Substitutions in a nanobody against a Microscilla STAS/SEC14 domain-containing protein

The target is a STAS/SEC14 domain-containing protein from Microscilla: MAKITLSNNQYFESSFDQELKLYELIWHKASEAIEDDEYKALMNADRDKVLQECDKLNYIVINIKERMDTMSPELQEWSTAAISSQIFSKYNVLKIAVIASKDFYTQVSVEQAIEEDNINEGVVRYFEDEQQATEWILGL

The starting nanobody, numbered sequentially along its chain: EVQLVESGGGLVQAGGSLRLSCAASGSIGSVFMMGWYRQAPGKQRVVVASINIGGDATYSNSVKGRFTISRDNAKNTVYLQMNSLKPEDTAVYYCWLLDSRFRDYWGQGTQVTVSS

Predicted starting complex, target first:
Amino acid sequence: MAKITLSNNQYFESSFDQELKLYELIWHKASEAIEDDEYKALMNADRDKVLQECDKLNYIVINIKERMDTMSPELQEWSTAAISSQIFSKYNVLKIAVIASKDFYTQVSVEQAIEEDNINEGVVRYFEDEQQATEWILGL
Amino acid sequence: EVQLVESGGGLVQAGGSLRLSCAASGSIGSVFMMGWYRQAPGKQRVVVASINIGGDATYSNSVKGRFTISRDNAKNTVYLQMNSLKPEDTAVYYCWLLDSRFRDYWGQGTQVTVSS
């Protein structure tokens, strides 16, 4: 089986597709109530599984369509240092797709930037639709 | 404001070499990835090479063995050593980076022209 599960809990699930070298993280609505300490514990565990199980990481898909809240600046700083920096120290990622609701984009005022980035063929792209993200990732 | 400034482009005969450099200036966080893209006339912009924060590089098949990417993390600078240049390498070369807030930035481009 090409796809393996890395995390599966009430707040998020993550998987790695071994053929595509694609990591997918899907946040569930329940994650809006997650406490910082539990968030850190679960993300540390997920990071460790990625580092152990993923020989190469070409694509990242982050699905926050069901999640409306934003992290505090302190938690985001922690996540950058503890999670993201370690991933980007090991892997050479080619495309990153973020999937969020229209309401989320309006709340964070990124709608205009999303259209400009897509036109400019950026490495990070934002979508409202999982199929459009998959088509971009796979070059379809 | 973050600015990427490319240098090192120009005209060179086939078989020659060029070294591109690109320095990031301004207030940026950690730089997760840096790279070079190129766009030939009438073509889409495509990746040439990328390098992560740990120094691991990936190359397009068309440049493997001829081009070498490197980075100086202290200076937020990326380099592309281009050897054994061919006319098909003629393009505008763009510097690119991805920062820790997942924002990507592009340089304005530098022309590389390889004459036969």
């Amino acid at each position: 089986m090409a796809k393996i599960t890395l995390s599966n809990n009430q707040y998020f699930e993550s998987s790695f597709d071994q053929e595509l070298k694609l990591y997918e993280l899907i946040w569930h609505k329940a994650s809006e109530a997650i406490e910082d300490d539990e968030y850190k514990a679960l993300m540390n565990a997920d990071r460790d599984k990625v580092l152990q199980e993923c020989d190469k990481l070409n694509y990242i898909v982050i699905n926050i369509k069901e999640r409306m809240d934003t992290m505090s600046p302190e938690l985001q700083e922690w996540s950058t240092a503890a999670i993201s920096s370690q991933i980007f120290s090991k892997y050479n990622v080619l495309k990153i797709a973020v999937i969020a609701s229209k309401d989320f984009y309006t709340q964070v005022s990124v709608e205009q930037a999303i259209e400009e980035d897509n036109i400019n063929e950026g490495v990070v792209r934002y979508f409202e639709d999982e199929q459009q993200a998959t088509e971009w990732i796979l070059g379809l | 404001e973050v600015q990427l400034v490319e240098s090192g482009g120009g005209l060179v005969q086939a078989g020659g070499s060029l070294r591109l450099s690109c320095a990031a200036s301004g207030s940026i966080g950690s730089v997760f990835m840096m790279g070079w893209y190129r766009q030939a006339p009438g073509k889409q912009r495509v990746v040439v090479a990328s390098i992560n924060i740990g120094g691991d590089a990936t190359y397009s098949n068309s440049v493997k063995g001829r081009f070498t990417i490197s980075r100086d993390n202290a200076k937020n600078t990326v380099y592309l050593q281009m050897n054994s240049l061919k006319p098909e390498d003629t393009a505008v070369y763009y510097c690119w980076l991805l920062d820790s807030r997942f924002r990507d930035y592009w340089g304005q481009g530098t022309q590389v022209t390889v004459s036969s």

All structures and effects on binding come from computational prediction, not measurement.

Problem: The starting nanobody is the first template. In its CDR2 loop, Ser50 hydrogen-bonds to target Asn92, and Gly54 grazes target Phe88 and Ser89. What do S50Q and G54L do?

Solution: They are predicted to diminish binding sharply, and the variant has no reliable placement on the target. A longer side chain at position 50 may crowd target Asn92, though the two substitutions are not separated.

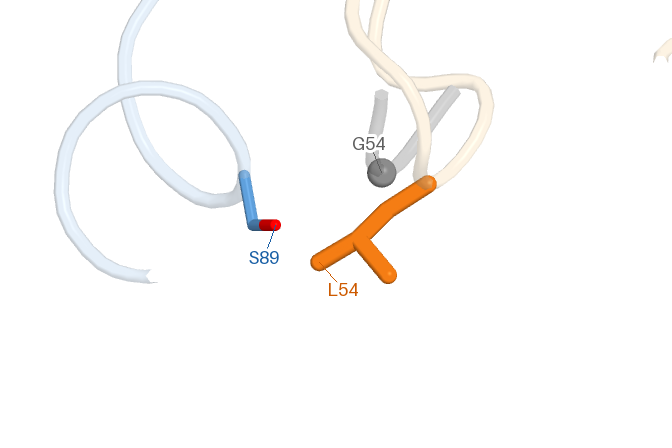
G54L beside target Ser89, with the old residue in gray, the new in orange and the target in blue. Dashes in these pictures mark polar contacts in a single prediction; the text goes by what most predictions agree on, which may be fewer bonds.

Problem: Binder Ile51 lightly touches target Asn92, and Gly54 skirts target Phe88 and Ser89. How does the variant with I51D and G54K fare?

Solution: Predicted binding is greatly diminished, and no dependable complex emerges. This isoleucine usually faces a nanobody's core, so burying a charge there could unsettle CDR2.

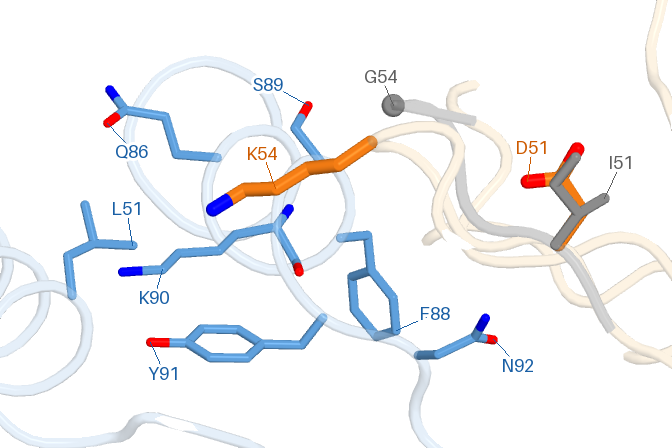
G54K and I51D laid onto the template's pose, with target Leu51, Gln86 and Phe88 through Asn92.

Problem: Binder Asn52 rests on target Tyr91 and hydrogen-bonds to its backbone. Binder Ile53 lies against target Phe88 and Ser89, pairing backbones with Phe88. What follows from N52Y and I53L?

Solution: This pair is predicted to diminish binding severely, leaving the new contacts uncertain. A tyrosine ring may be too large for a spot so near the target's backbone, although leucine's different branching could also matter.

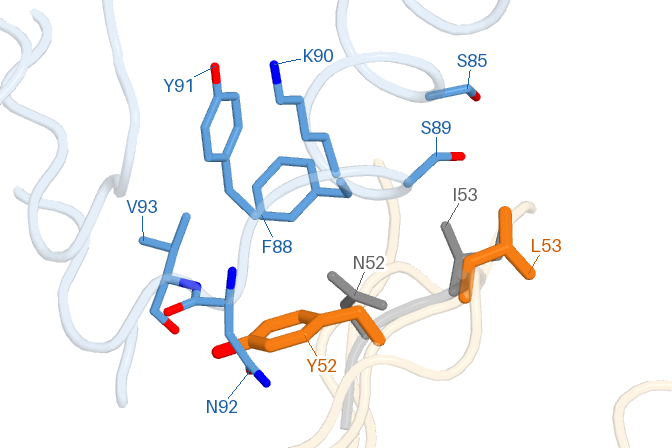
N52Y and I53L overlaid on the template's pose, with target Ser85 and Phe88 through Val93.

Problem: Binder Ser30, in CDR1, has no stable contact with the target, while Ile51 just reaches target Asn92. What happens with S30T and I51L?

Solution: The variant is predicted to boost binding and becomes the template. Thr30 brushes target Thr80 and Ser85, and Leu51 keeps the light touch on Asn92. Binder Asn52 gains a hydrogen bond to the backbone of target Phe88, while Ser50 loses its backbone bond to target Asn92. These conservative changes may seat the loops better, but neither can be credited alone.

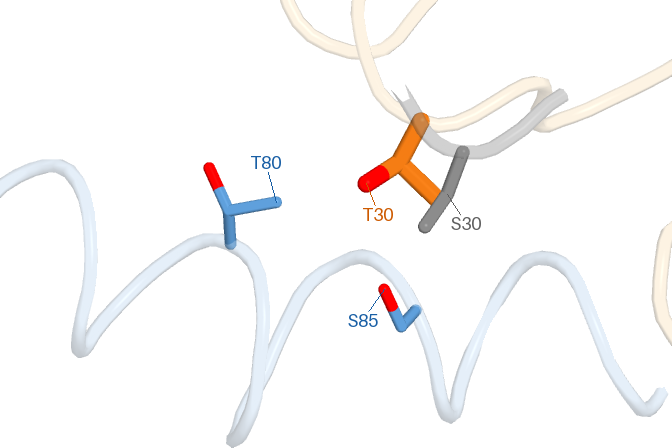
S30T with target Thr80 and Ser85.

Problem: Binder Asn52 now hydrogen-bonds to the target backbone at Phe88, Ser89 and Tyr91, and both it and Asp56 make backbone bonds to target Asn92. What is the effect of N52D and D56Q?

Solution: Binding is predicted to diminish steeply, with no clear docking arrangement. Aspartate has asparagine's shape but cannot donate side-chain hydrogen bonds, and its charge probably sits poorly among backbone carbonyls. Gln56 may contribute too.

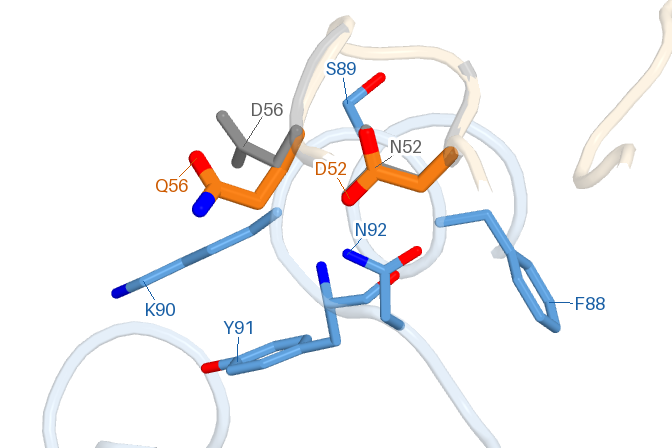
N52D and D56Q superimposed on the template's pose, with target Phe88 through Asn92.

Problem: Binder Met33 nestles against target Phe88, Asn92 and Val93, and Arg101 in CDR3 grazes target Tyr126. What comes of M33R and R101G?

Solution: Together they are predicted to diminish binding greatly. Arg33 only skims target Asn92, Val93 and Val123, while Gly101 still grazes Tyr126. Binder Asn52 loses its bonds to the backbone of target Phe88 and Tyr91. The likely trouble is a charged group where methionine covered a largely hydrophobic patch.

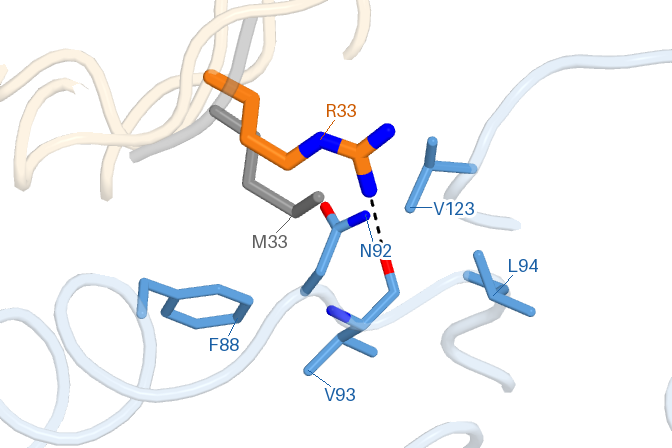
M33R among target Phe88, Asn92, Val93, Leu94 and Val123.

Problem: Binder Ile53 presses on target Phe88 and Ser89, which Gly54 only brushes. Do I53Q and G54L alter binding?

Solution: Predicted binding is about the same, so the template stays. Gln53 keeps the backbone pairing and packing with target Phe88 and hydrogen-bonds to Ser85, while Leu54 rests on target Ser89. These gains may be offset elsewhere: binder Asn52 loses its bonds to target Phe88 and Tyr91, and binder Phe102 leaves target Val124. Since Leu54 is tolerated here, S50Q looks the likelier cause of the first variant's decline.

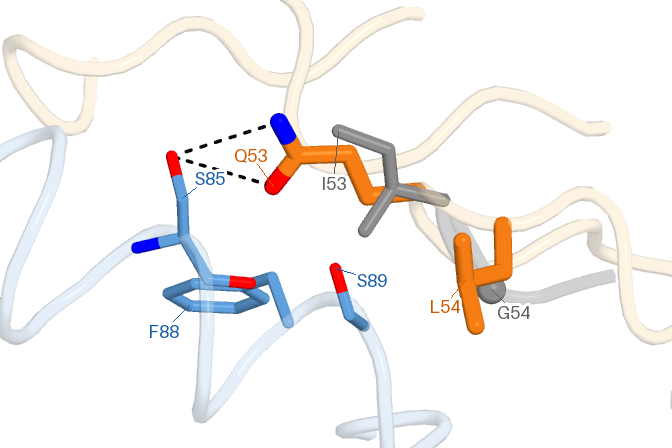
I53Q and G54L with target Ser85, Phe88 and Ser89.

Problem: Binder Met33 and Ile53 both contact target Phe88, with Met33 also meeting target Asn92 and Val93. What do M33W and I53L bring?

Solution: The prediction is much diminished binding, without a trustworthy pose. Tryptophan may be too bulky and rigid for methionine's place. However, Leu53 has now appeared in two poor variants and cannot be excluded as a cause.

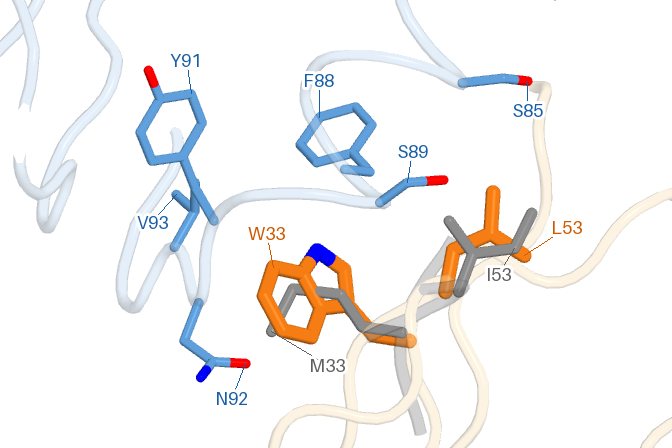
M33W and I53L with target Ser85, Phe88, Ser89 and Tyr91 through Val93.

Problem: Binder Ser50 hydrogen-bonds to target Asn92, and Gly54 lies at the edge of target Phe88 and Ser89. How do S50Y and G54A compare with the template?

Solution: They are predicted to diminish binding. Tyr50 lies against target Asn92 and bonds to the backbone of Val93, while binder Ala54 and Ile53 add packing on target Ser89 and Ser85, respectively. Binder Asn52 loses its bond to target Phe88, but that loss is tolerated with I53Q and G54L, so the contacts explain little. Bulk at position 50 may strain the fit.

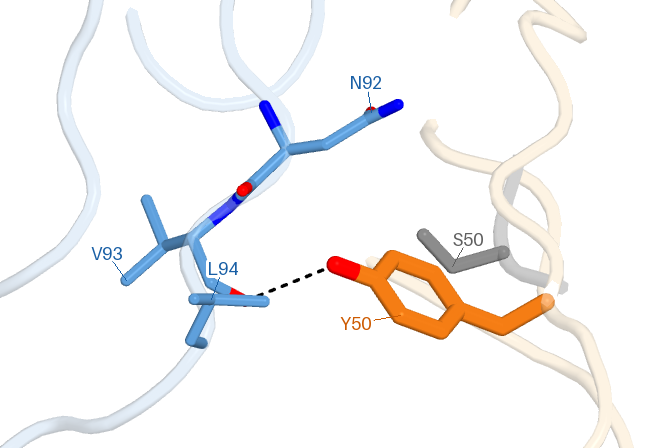
S50Y beside target Asn92, Val93 and Leu94.

Problem: In CDR3, binder Leu98 sits against target Phe88 and Val124. What does L98Y do on its own?

Solution: This single substitution is predicted to diminish binding drastically, and the nanobody cannot be placed with confidence. The hydrophobic space that holds leucine probably cannot take a long ring with a polar tip.

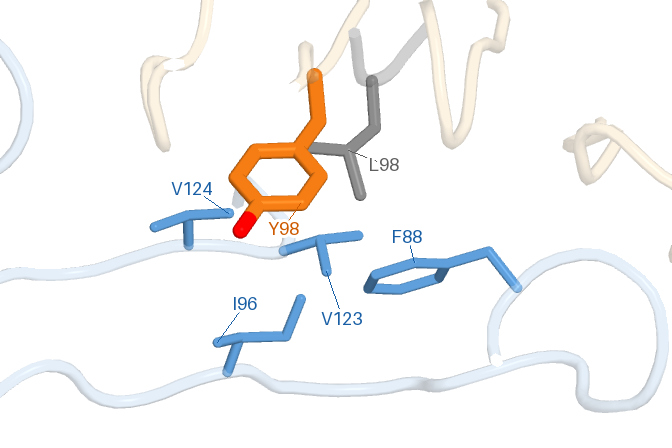
L98Y among target Phe88, Ile96, Val123 and Val124.

Problem: Binder Phe32 lies along target Thr80, Ser84 and Phe88, on a helical surface. What about F32M?

Solution: Binding is predicted to hold steady, and Phe32 is retained. Met32 contacts target Ser84, Ser85 and Phe88, and binder Ser100 gains a hydrogen bond to target Thr80. A flexible hydrophobic chain seems to cover this surface about as well as a ring.

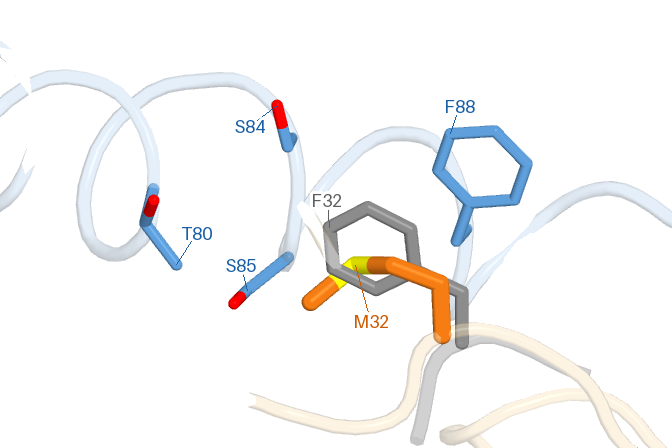
F32M against target Thr80, Ser84, Ser85 and Phe88.

Problem: Binder Ala57 makes only glancing contact with target Asn92. What results from A57P?

Solution: Proline is predicted to boost binding and joins the template. It touches target Asn92 just as lightly, while binder Trp106 gains packing on target Asn120. Local contacts do not explain the gain, but proline restricts the backbone and may steady CDR2 in a useful shape.

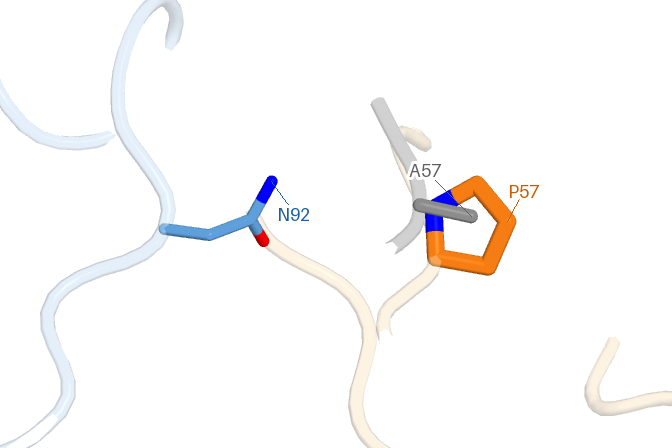
A57P near target Asn92.

Problem: Binder Phe102 contacts target Phe88, Ile96 and Val124 and makes a backbone bond to Tyr126. Binder Asp104 rests on target Gly122 and hydrogen-bonds to the backbone of Val123 and Val124. What do F102L and D104E do?

Solution: Predicted binding gets a boost, and both enter the template. Leu102 keeps the contacts with target Ile96, Val124 and Tyr126, although both it and binder Leu98 lose packing on target Phe88. Glu104 preserves aspartate's contacts and adds packing on target Val124. The longer acid may reach this strand more comfortably, or the smaller leucine may let CDR3 settle against it.

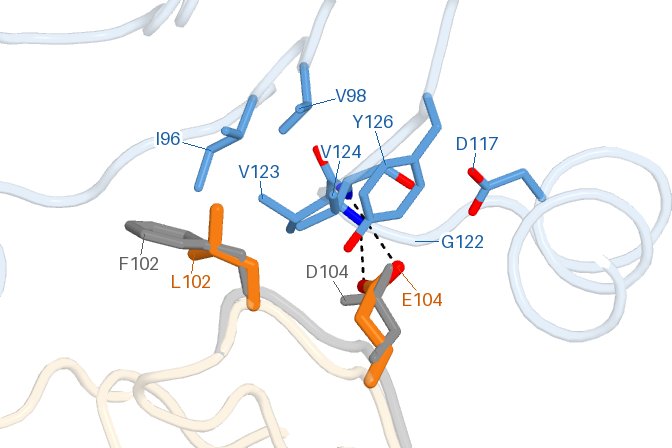
F102L and D104E with target Ile96, Val98, Asp117, Gly122 through Val124 and Tyr126.

Problem: Binder Phe32 covers target Thr80, Ser84 and Phe88, while Glu104 bonds to the backbone of target Val123 and Val124. How does the template respond to F32W and E104H?

Solution: Binding is predicted to diminish sharply, and no convincing complex forms. Tryptophan may overfill the helical site, histidine may fail to reproduce the acid's hydrogen bonds, or both.

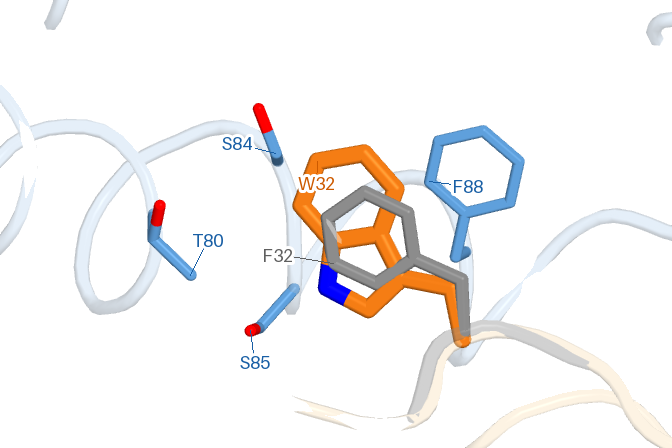
F32W laid onto the template's pose, with target Thr80, Ser84, Ser85 and Phe88.

Problem: Binder Thr58 hydrogen-bonds to target Asn92, and binder Asp99 has no lasting target contact. What happens with T58D and D99A?

Solution: Predicted binding is essentially unchanged, and neither is kept. Asp58 merely grazes target Asn92, and Ala99 still lacks a steady contact. Binder Leu98 trades target Val124 for Phe88, and binder Arg101 bonds to target Gln76. Meanwhile, binder Ser100 loses its packing on target Thr80, and Leu102 its bond to target Tyr126. Gains and losses appear to cancel.

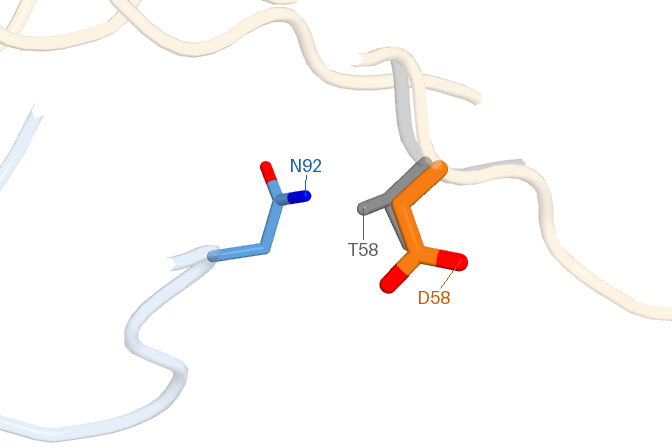
T58D beside target Asn92.

Problem: Binder Leu98 leans on target Val124, while binder Arg103 makes no consistent contact. What is the result of L98D and R103K?

Solution: The variant is predicted to diminish binding severely, and its position on the target is unresolved. Since R103K is conservative, the likelier cause is aspartate's charge facing a hydrophobic surface.

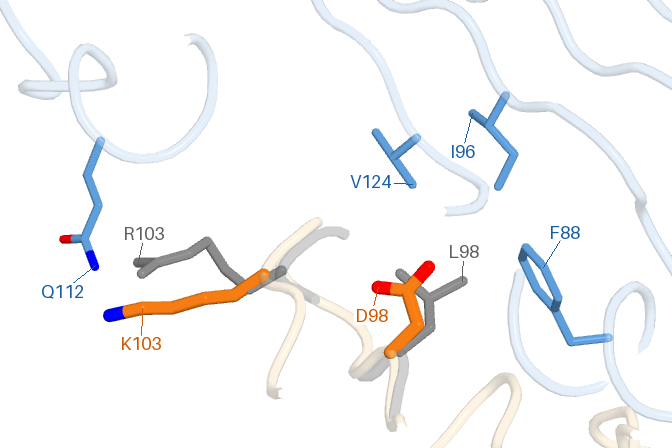
L98D and R103K overlaid on the template's pose, with target Phe88, Ile96, Gln112 and Val124.

The best design carries S30T, I51L, A57P, F102L and D104E, and is predicted to bind far better than the start, with a confidently modelled interface: EVQLVESGGGLVQAGGSLRLSCAASGSIGTVFMMGWYRQAPGKQRVVVASLNIGGDPTYSNSVKGRFTISRDNAKNTVYLQMNSLKPEDTAVYYCWLLDSRLREYWGQGTQVTVSS

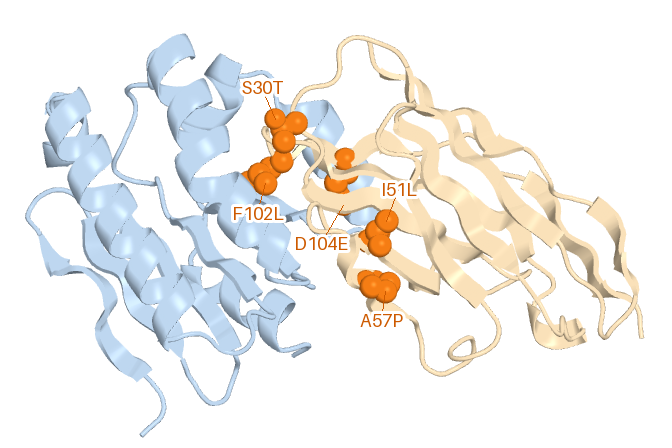
The final complex, with the target pale blue, the binder pale orange and side chains that differ from the start as orange spheres.

The predictions favor a binder that covers the target's hydrophobic surface with moderately sized nonpolar side chains. Binder Phe32, Met33 and Ile53 gather around target Phe88, and methionine serves about equally at position 32. Binder Trp96 covers target Val123, Leu98 meets target Val124, and Leu102 spans target Ile96 and Val124.

They also favor hydrogen bonds to exposed target backbone, from asparagine at binder position 52 to target Phe88 and Tyr91, and from an acid at binder position 104 to target Val123 and Val124. Binder Glu104 does best in partnership with Leu102. Away from the main contacts, binder Pro57 and the pairing of Thr30 with Leu51 help, perhaps by shaping the loops.

The clearest substitution to avoid in the binder is tyrosine at position 98. Paired substitutions also argue, less directly, against charge at 33, 51, 52 or 98, tryptophan at 32 or 33, larger residues at 50 or 52, and histidine at 104. Added contacts alone do not ensure better predicted binding, and the favored changes are modest ones that keep each site's chemical character.